Shaping a nanobody against an SCP2 domain

The target is an SCP2 domain-containing protein from Chloroflexota, possibly a single domain of a longer chain.

Target sequence: MPTFETAEDMQDVLRAMAELIQADAALLQASKGKNLTISYEFPDLDVFFYTNFLDGSVEAGLDEWEDADIQLTMDSDIFDGMFTGRVNAAKAAMKGELAFSGNVASAMRLQGLMDDFKRLYLQAKG

Its binding site is mostly strands and loops, with an acidic stretch at E64, E66 and D67, a packing surface around P43, T73 and M74, and exposed backbone between G96 and N103.

The binder is a 121-residue nanobody with three binding loops, CDR1 to CDR3, on a supporting framework.

Starting sequence: QVQLVESGGGLVQAGGSLRLSCAASGFTNIILNMAWYRQAPGKEREWVAAIRVKNDHTRYADSVKGRFTISRDNAKNTVYLQMNSLKPEDTAVYYCNVLEKSASSLFEYYWGQGTQVTVSA

Numbering runs sequentially along each chain and follows no antibody scheme. All structures and changes in binding here are computed, and none is confirmed by measurement. Each step mutates the running best and is compared with it.

Step 1. After N55D in CDR2 and Y109H in CDR3, does the binder attach better than before?

Result: Yes, it is predicted to attach far better, and both mutations carry forward. The histidine keeps tyrosine's hydrogen bond to the backbone of target F100 and trades packing against target A99 for a hydrogen bond to S101. Binder position 55 loses its hydrogen bond to target E64, and binder R52 its salt bridge to target E41. A smaller polar ring may suit this strand, but neither mutation can be credited alone.

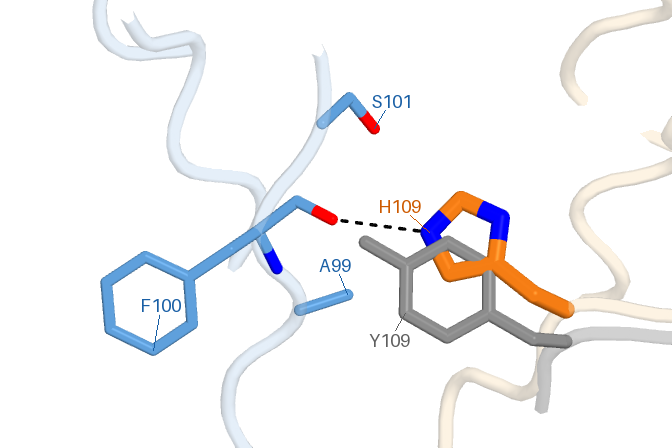
Y109H beside target A99, F100 and S101, with the old side chain gray, the new one orange and target residues blue. Dashes in these pictures mark polar contacts in a single prediction; the text counts only contacts that most of the models share.

Step 2. Would F107N in CDR3 likely compromise the binder's hold on the target?

Result: Yes, likely compromising it severely. Phenylalanine lies against target P43, T73, M74, E97 and A99, while its backbone hydrogen-bonds to that of G96. The variant cannot be placed reliably, perhaps because small, polar asparagine cannot cover that surface.

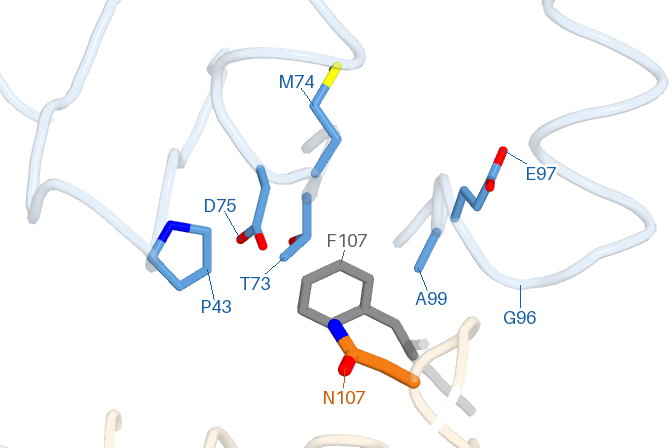
F107N overlaid on the earlier pose, with target P43, T73, M74, D75, G96, E97 and A99.

Step 3. Does F107Y give better affinity than the running best has?

Result: Yes, much better predicted affinity, and the mutation is kept. Tyrosine still rests on target P43, T73 and M74 and retains the G96 backbone bond. It adds a hydrogen bond to target D75, presumably through its hydroxyl. That may outweigh the lost packing against target E97 and A99 and the lost salt bridge from binder K101 to D75. Binder H57 also gains a hydrogen bond to target E66.

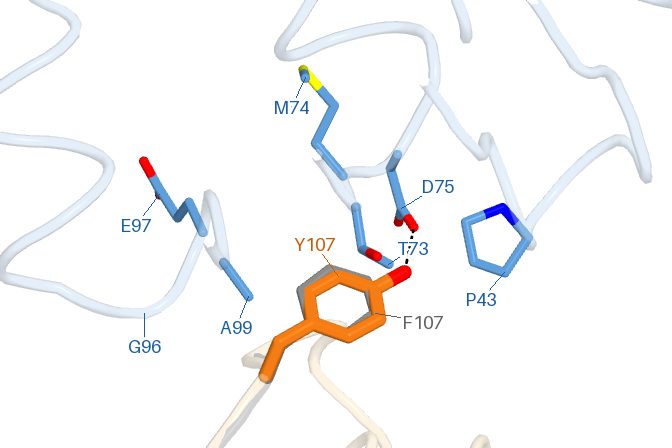
F107Y among target P43, T73, M74, D75, G96, E97 and A99.

Step 4. Can you say whether the binder attaches better after S105R in CDR3?

Result: No, it is predicted to attach about as before, so serine stays. Arginine replaces a hydrogen bond to target D75 with packing and reaches target D77 for a salt bridge, while binder K101 regains its bridge to D75. The cost of desolvating and ordering long charged side chains may cancel these gains.

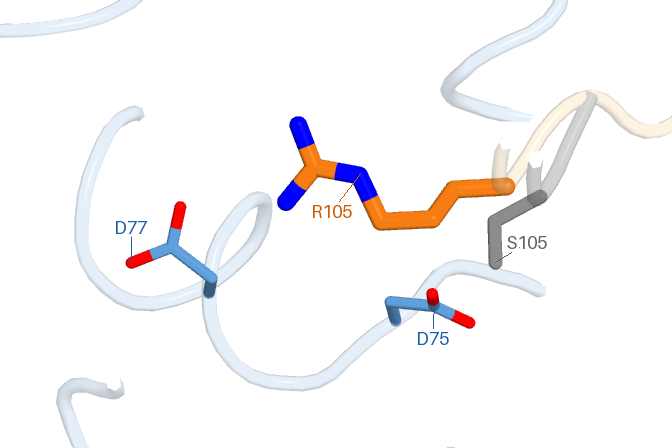
S105R near target D75 and D77.

Step 5. Would L99Y in CDR3 be likely to compromise the hold?

Result: Yes, the predicted hold is far weaker. Leucine sits against target T73, and with tyrosine no dependable binding arrangement emerges. The spot may require leucine's particular shape.

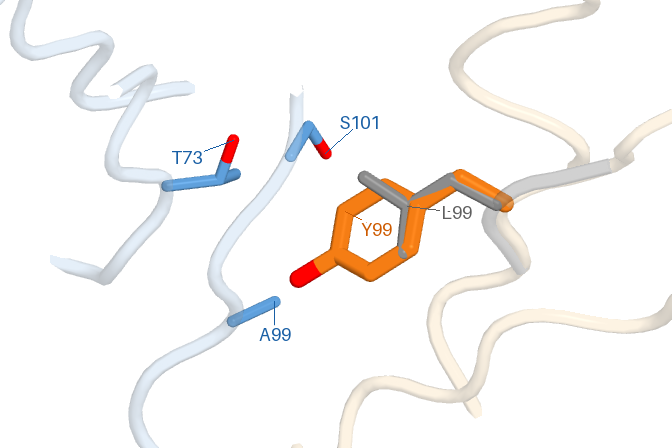
L99Y overlaid on the earlier pose, with target T73, A99 and S101.

Step 6. Do L106Y and Y107W, both in CDR3, improve affinity over the running best?

Result: No, predicted affinity is about equal, and neither is kept. Binder Y106 adds target K95 to leucine's contacts with G96 and E97. Tryptophan keeps target P43, T73 and the G96 backbone bond and gains A99, but gives up M74 and the D75 hydrogen bond. Elsewhere, binder K101 regains its salt bridge while binder S105 and H109 lose bonds to target D75 and S101, respectively. The larger rings seem merely to exchange contacts.

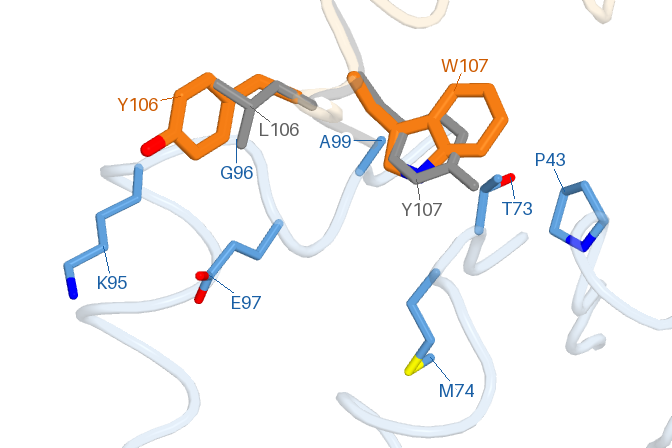
L106Y and Y107W with target P43, T73, M74, K95, G96, E97 and A99.

Step 7. After H109Y, which restores the starting residue, does the binder attach better?

Result: No, it is predicted to attach far less well. Histidine hydrogen-bonds to target S101 and the F100 backbone, whereas the tyrosine variant has no trustworthy placement. This suggests that histidine matters in the running best, although the starting design did accommodate tyrosine.

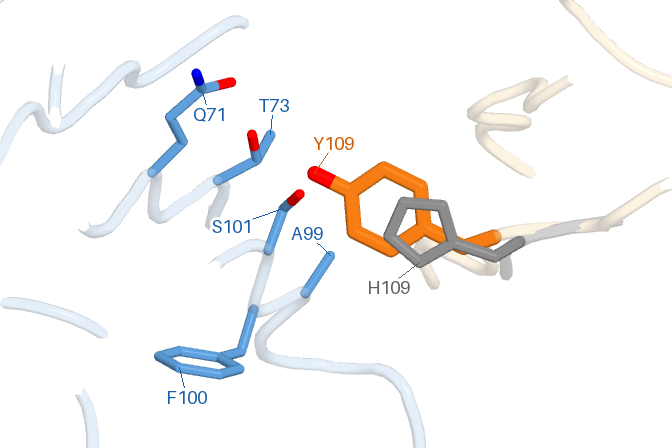
H109Y beside target Q71, T73, A99, F100 and S101.

Step 8. Would R52K with T58G, both in CDR2, likely compromise the hold?

Result: Yes, a large loss is predicted. Lysine preserves the salt bridge to target E64, and glycine removes only a glancing contact with target E66. However, binder framework residue W47 loses its packing against target D67 and its backbone hydrogen bond to N103. Lysine's different reach or glycine's flexibility could be responsible.

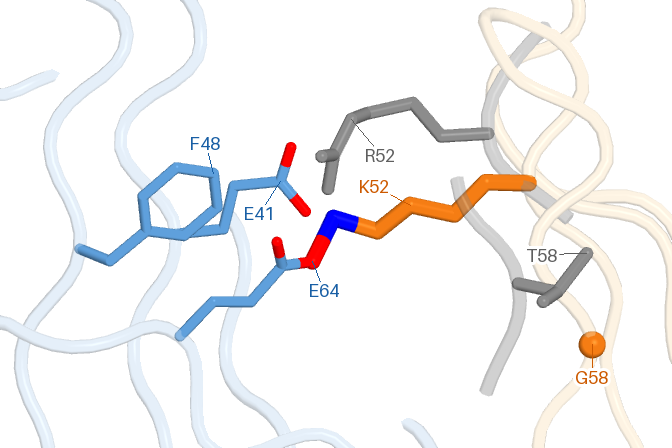
R52K and T58G with target E41, F48 and E64.

Step 9. Does H57Y in CDR2 give better affinity than the running best has?

Result: No, much poorer predicted affinity. Either ring hydrogen-bonds to target E66, but the framework contacts shift. Binder Y37 and W47 lose their hold around target G102 and N103, moving to S101 and E66, respectively. The bulkier ring may seat the binder less favorably, despite a new salt bridge from binder R59 to target E64.

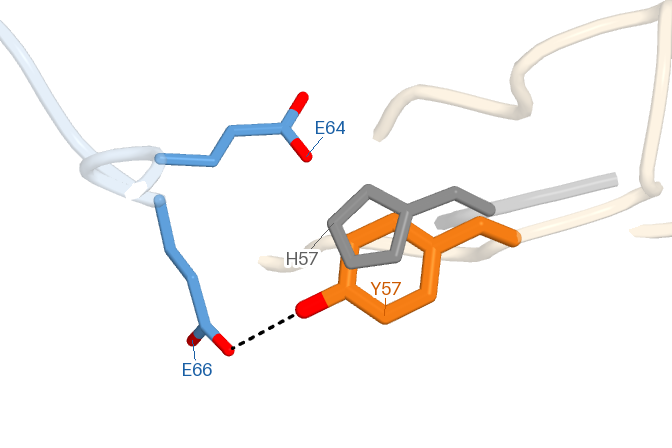
H57Y near target E64 and E66.

Step 10. Can you say whether the binder attaches better after L99Q?

Result: No, predicted attachment is far worse, and the modelled complex is uncertain. Glutamine puts a polar amide where leucine meets target T73. Together with step 5, this suggests a need for a compact, nonpolar side chain.

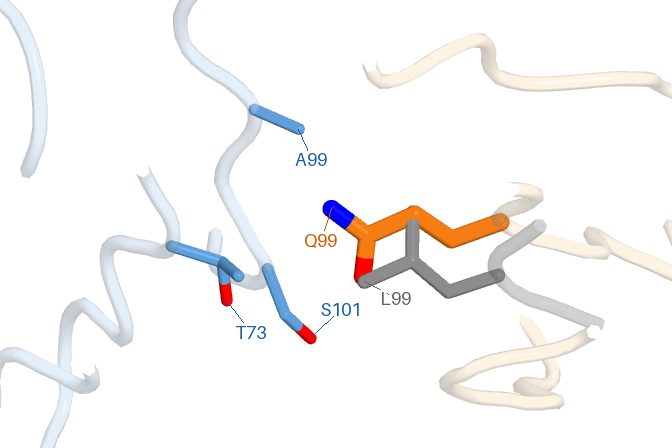
L99Q beside target T73, A99 and S101.

Step 11. Would L32T in CDR1 with R59N in CDR2 likely compromise the hold?

Result: Yes, it is expected to weaken greatly, and no reliable pose is found. Binder L32 only grazes target P43 and T73, while binder R59 lies along target E66 and hydrogen-bonds to Q71. Asparagine may be too short for that role, though either mutation could contribute.

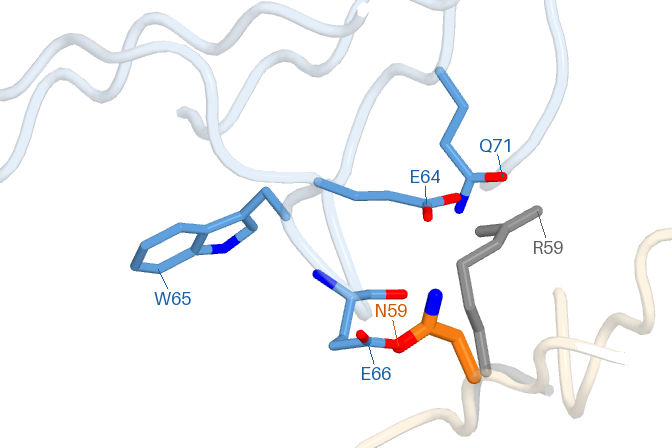
R59N overlaid on the earlier pose, with target E64, W65, E66 and Q71.

Step 12. Does R52D improve affinity over the running best?

Result: No, computed affinity is far poorer. The salt bridge to target E64 gives way to neighboring negative charges, which probably repel. Binder W47 also loses its backbone hydrogen bond to target N103.

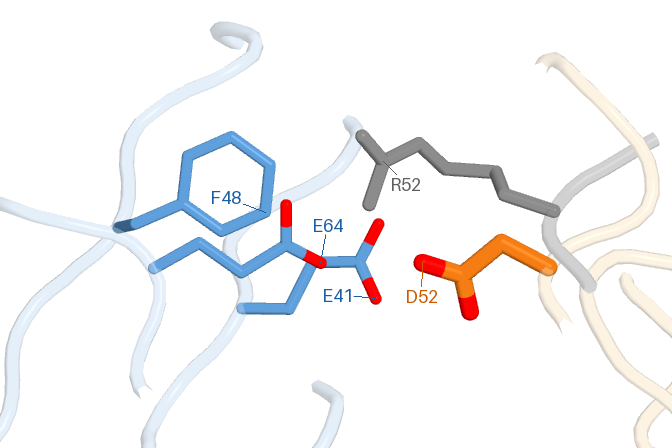
R52D near target E41, F48 and E64.

Step 13. After N33T in CDR1, does the binder attach better than before?

Result: Yes, it is predicted to attach better, and this becomes the running best. Asparagine only brushes target E41 and threonine has no lasting target contact, so local contacts do not explain the gain. The effect may be indirect: binder R59 and D62 gain backbone-mediated hydrogen bonds with target E66 and D67, while binder H57 loses its bond to E66 and binder K65 its salt bridge to D67.

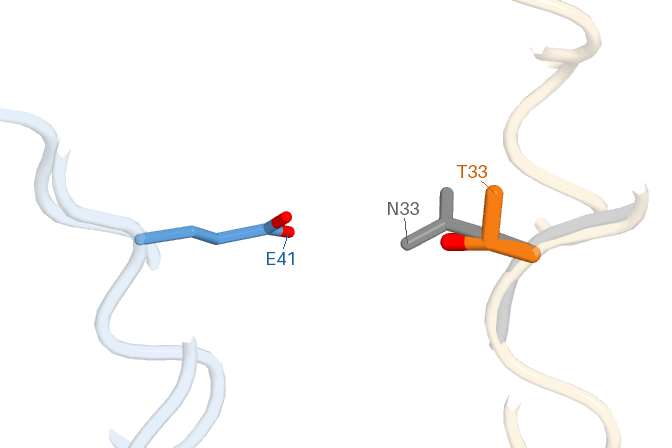
N33T beside target E41.

Step 14. Would R52F likely compromise the binder's hold?

Result: Yes, the predicted hold is much weaker, with no convincing placement. Phenylalanine cannot replace arginine's salt bridge to target E64, a plausible reason for the loss.

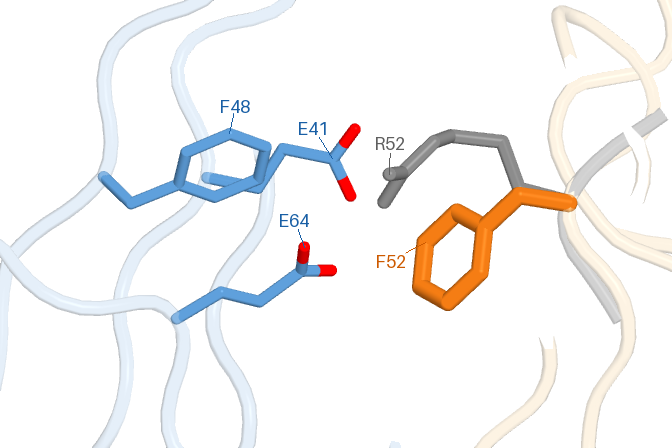
R52F overlaid on the earlier pose, with target E41, F48 and E64.

Step 15. Do R59N and L99M give better affinity than the running best has?

Result: No, far poorer predicted affinity, and the binding geometry is unresolved. The pair removes the arginine that bonds to target Q71 and the E66 backbone, and swaps the branched leucine against target T73 for flexible methionine. R59N also features in step 11, which makes it suspect, but it is never tested alone.

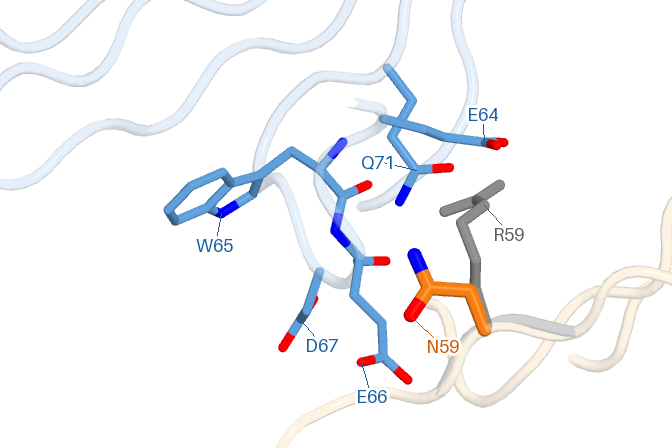
R59N overlaid on the earlier pose, with target E64, W65, E66, D67 and Q71.

The overall best is the design from step 13, carrying N33T, N55D, F107Y and Y109H. It is predicted to bind far better than the start, with a confidently modelled interface.

Final sequence: QVQLVESGGGLVQAGGSLRLSCAASGFTNIILTMAWYRQAPGKEREWVAAIRVKDDHTRYADSVKGRFTISRDNAKNTVYLQMNSLKPEDTAVYYCNVLEKSASSLYEHYWGQGTQVTVSA

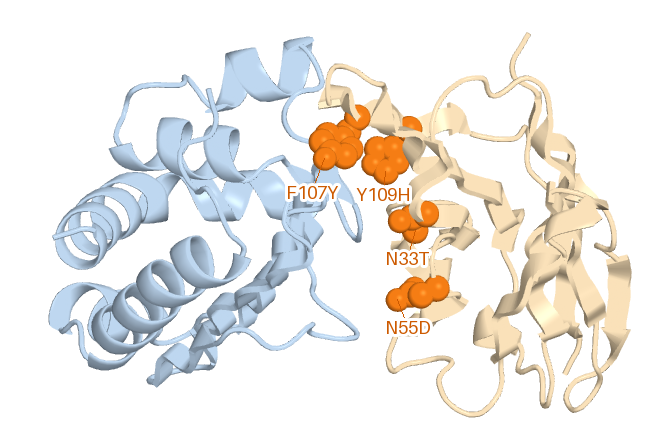
The final complex, with the target pale blue, the binder pale orange and side chains that differ from the start as orange spheres.

What does this target want from a binder? In CDR3, the predictions favor an aromatic ring at 107 over target P43, T73 and M74, especially tyrosine, which also reaches D75. They favor histidine at 109 against target F100 and S101, and leucine at 99 against T73.

Along the target's acidic loop, the predictions favor keeping binder R52, H57 and probably R59. In the best design, binder K54 also pairs with target D46, and framework Y37 and W47 sit around target G102 and N103. Threonine is preferred to asparagine at binder position 33, for unclear reasons.

The predictions argue against asparagine at binder position 107, tyrosine at 57 or 109, tyrosine or glutamine at 99, and aspartate or phenylalanine at 52. Extra charge at 105, or extra bulk at 106 and 107 together, brings no computed benefit.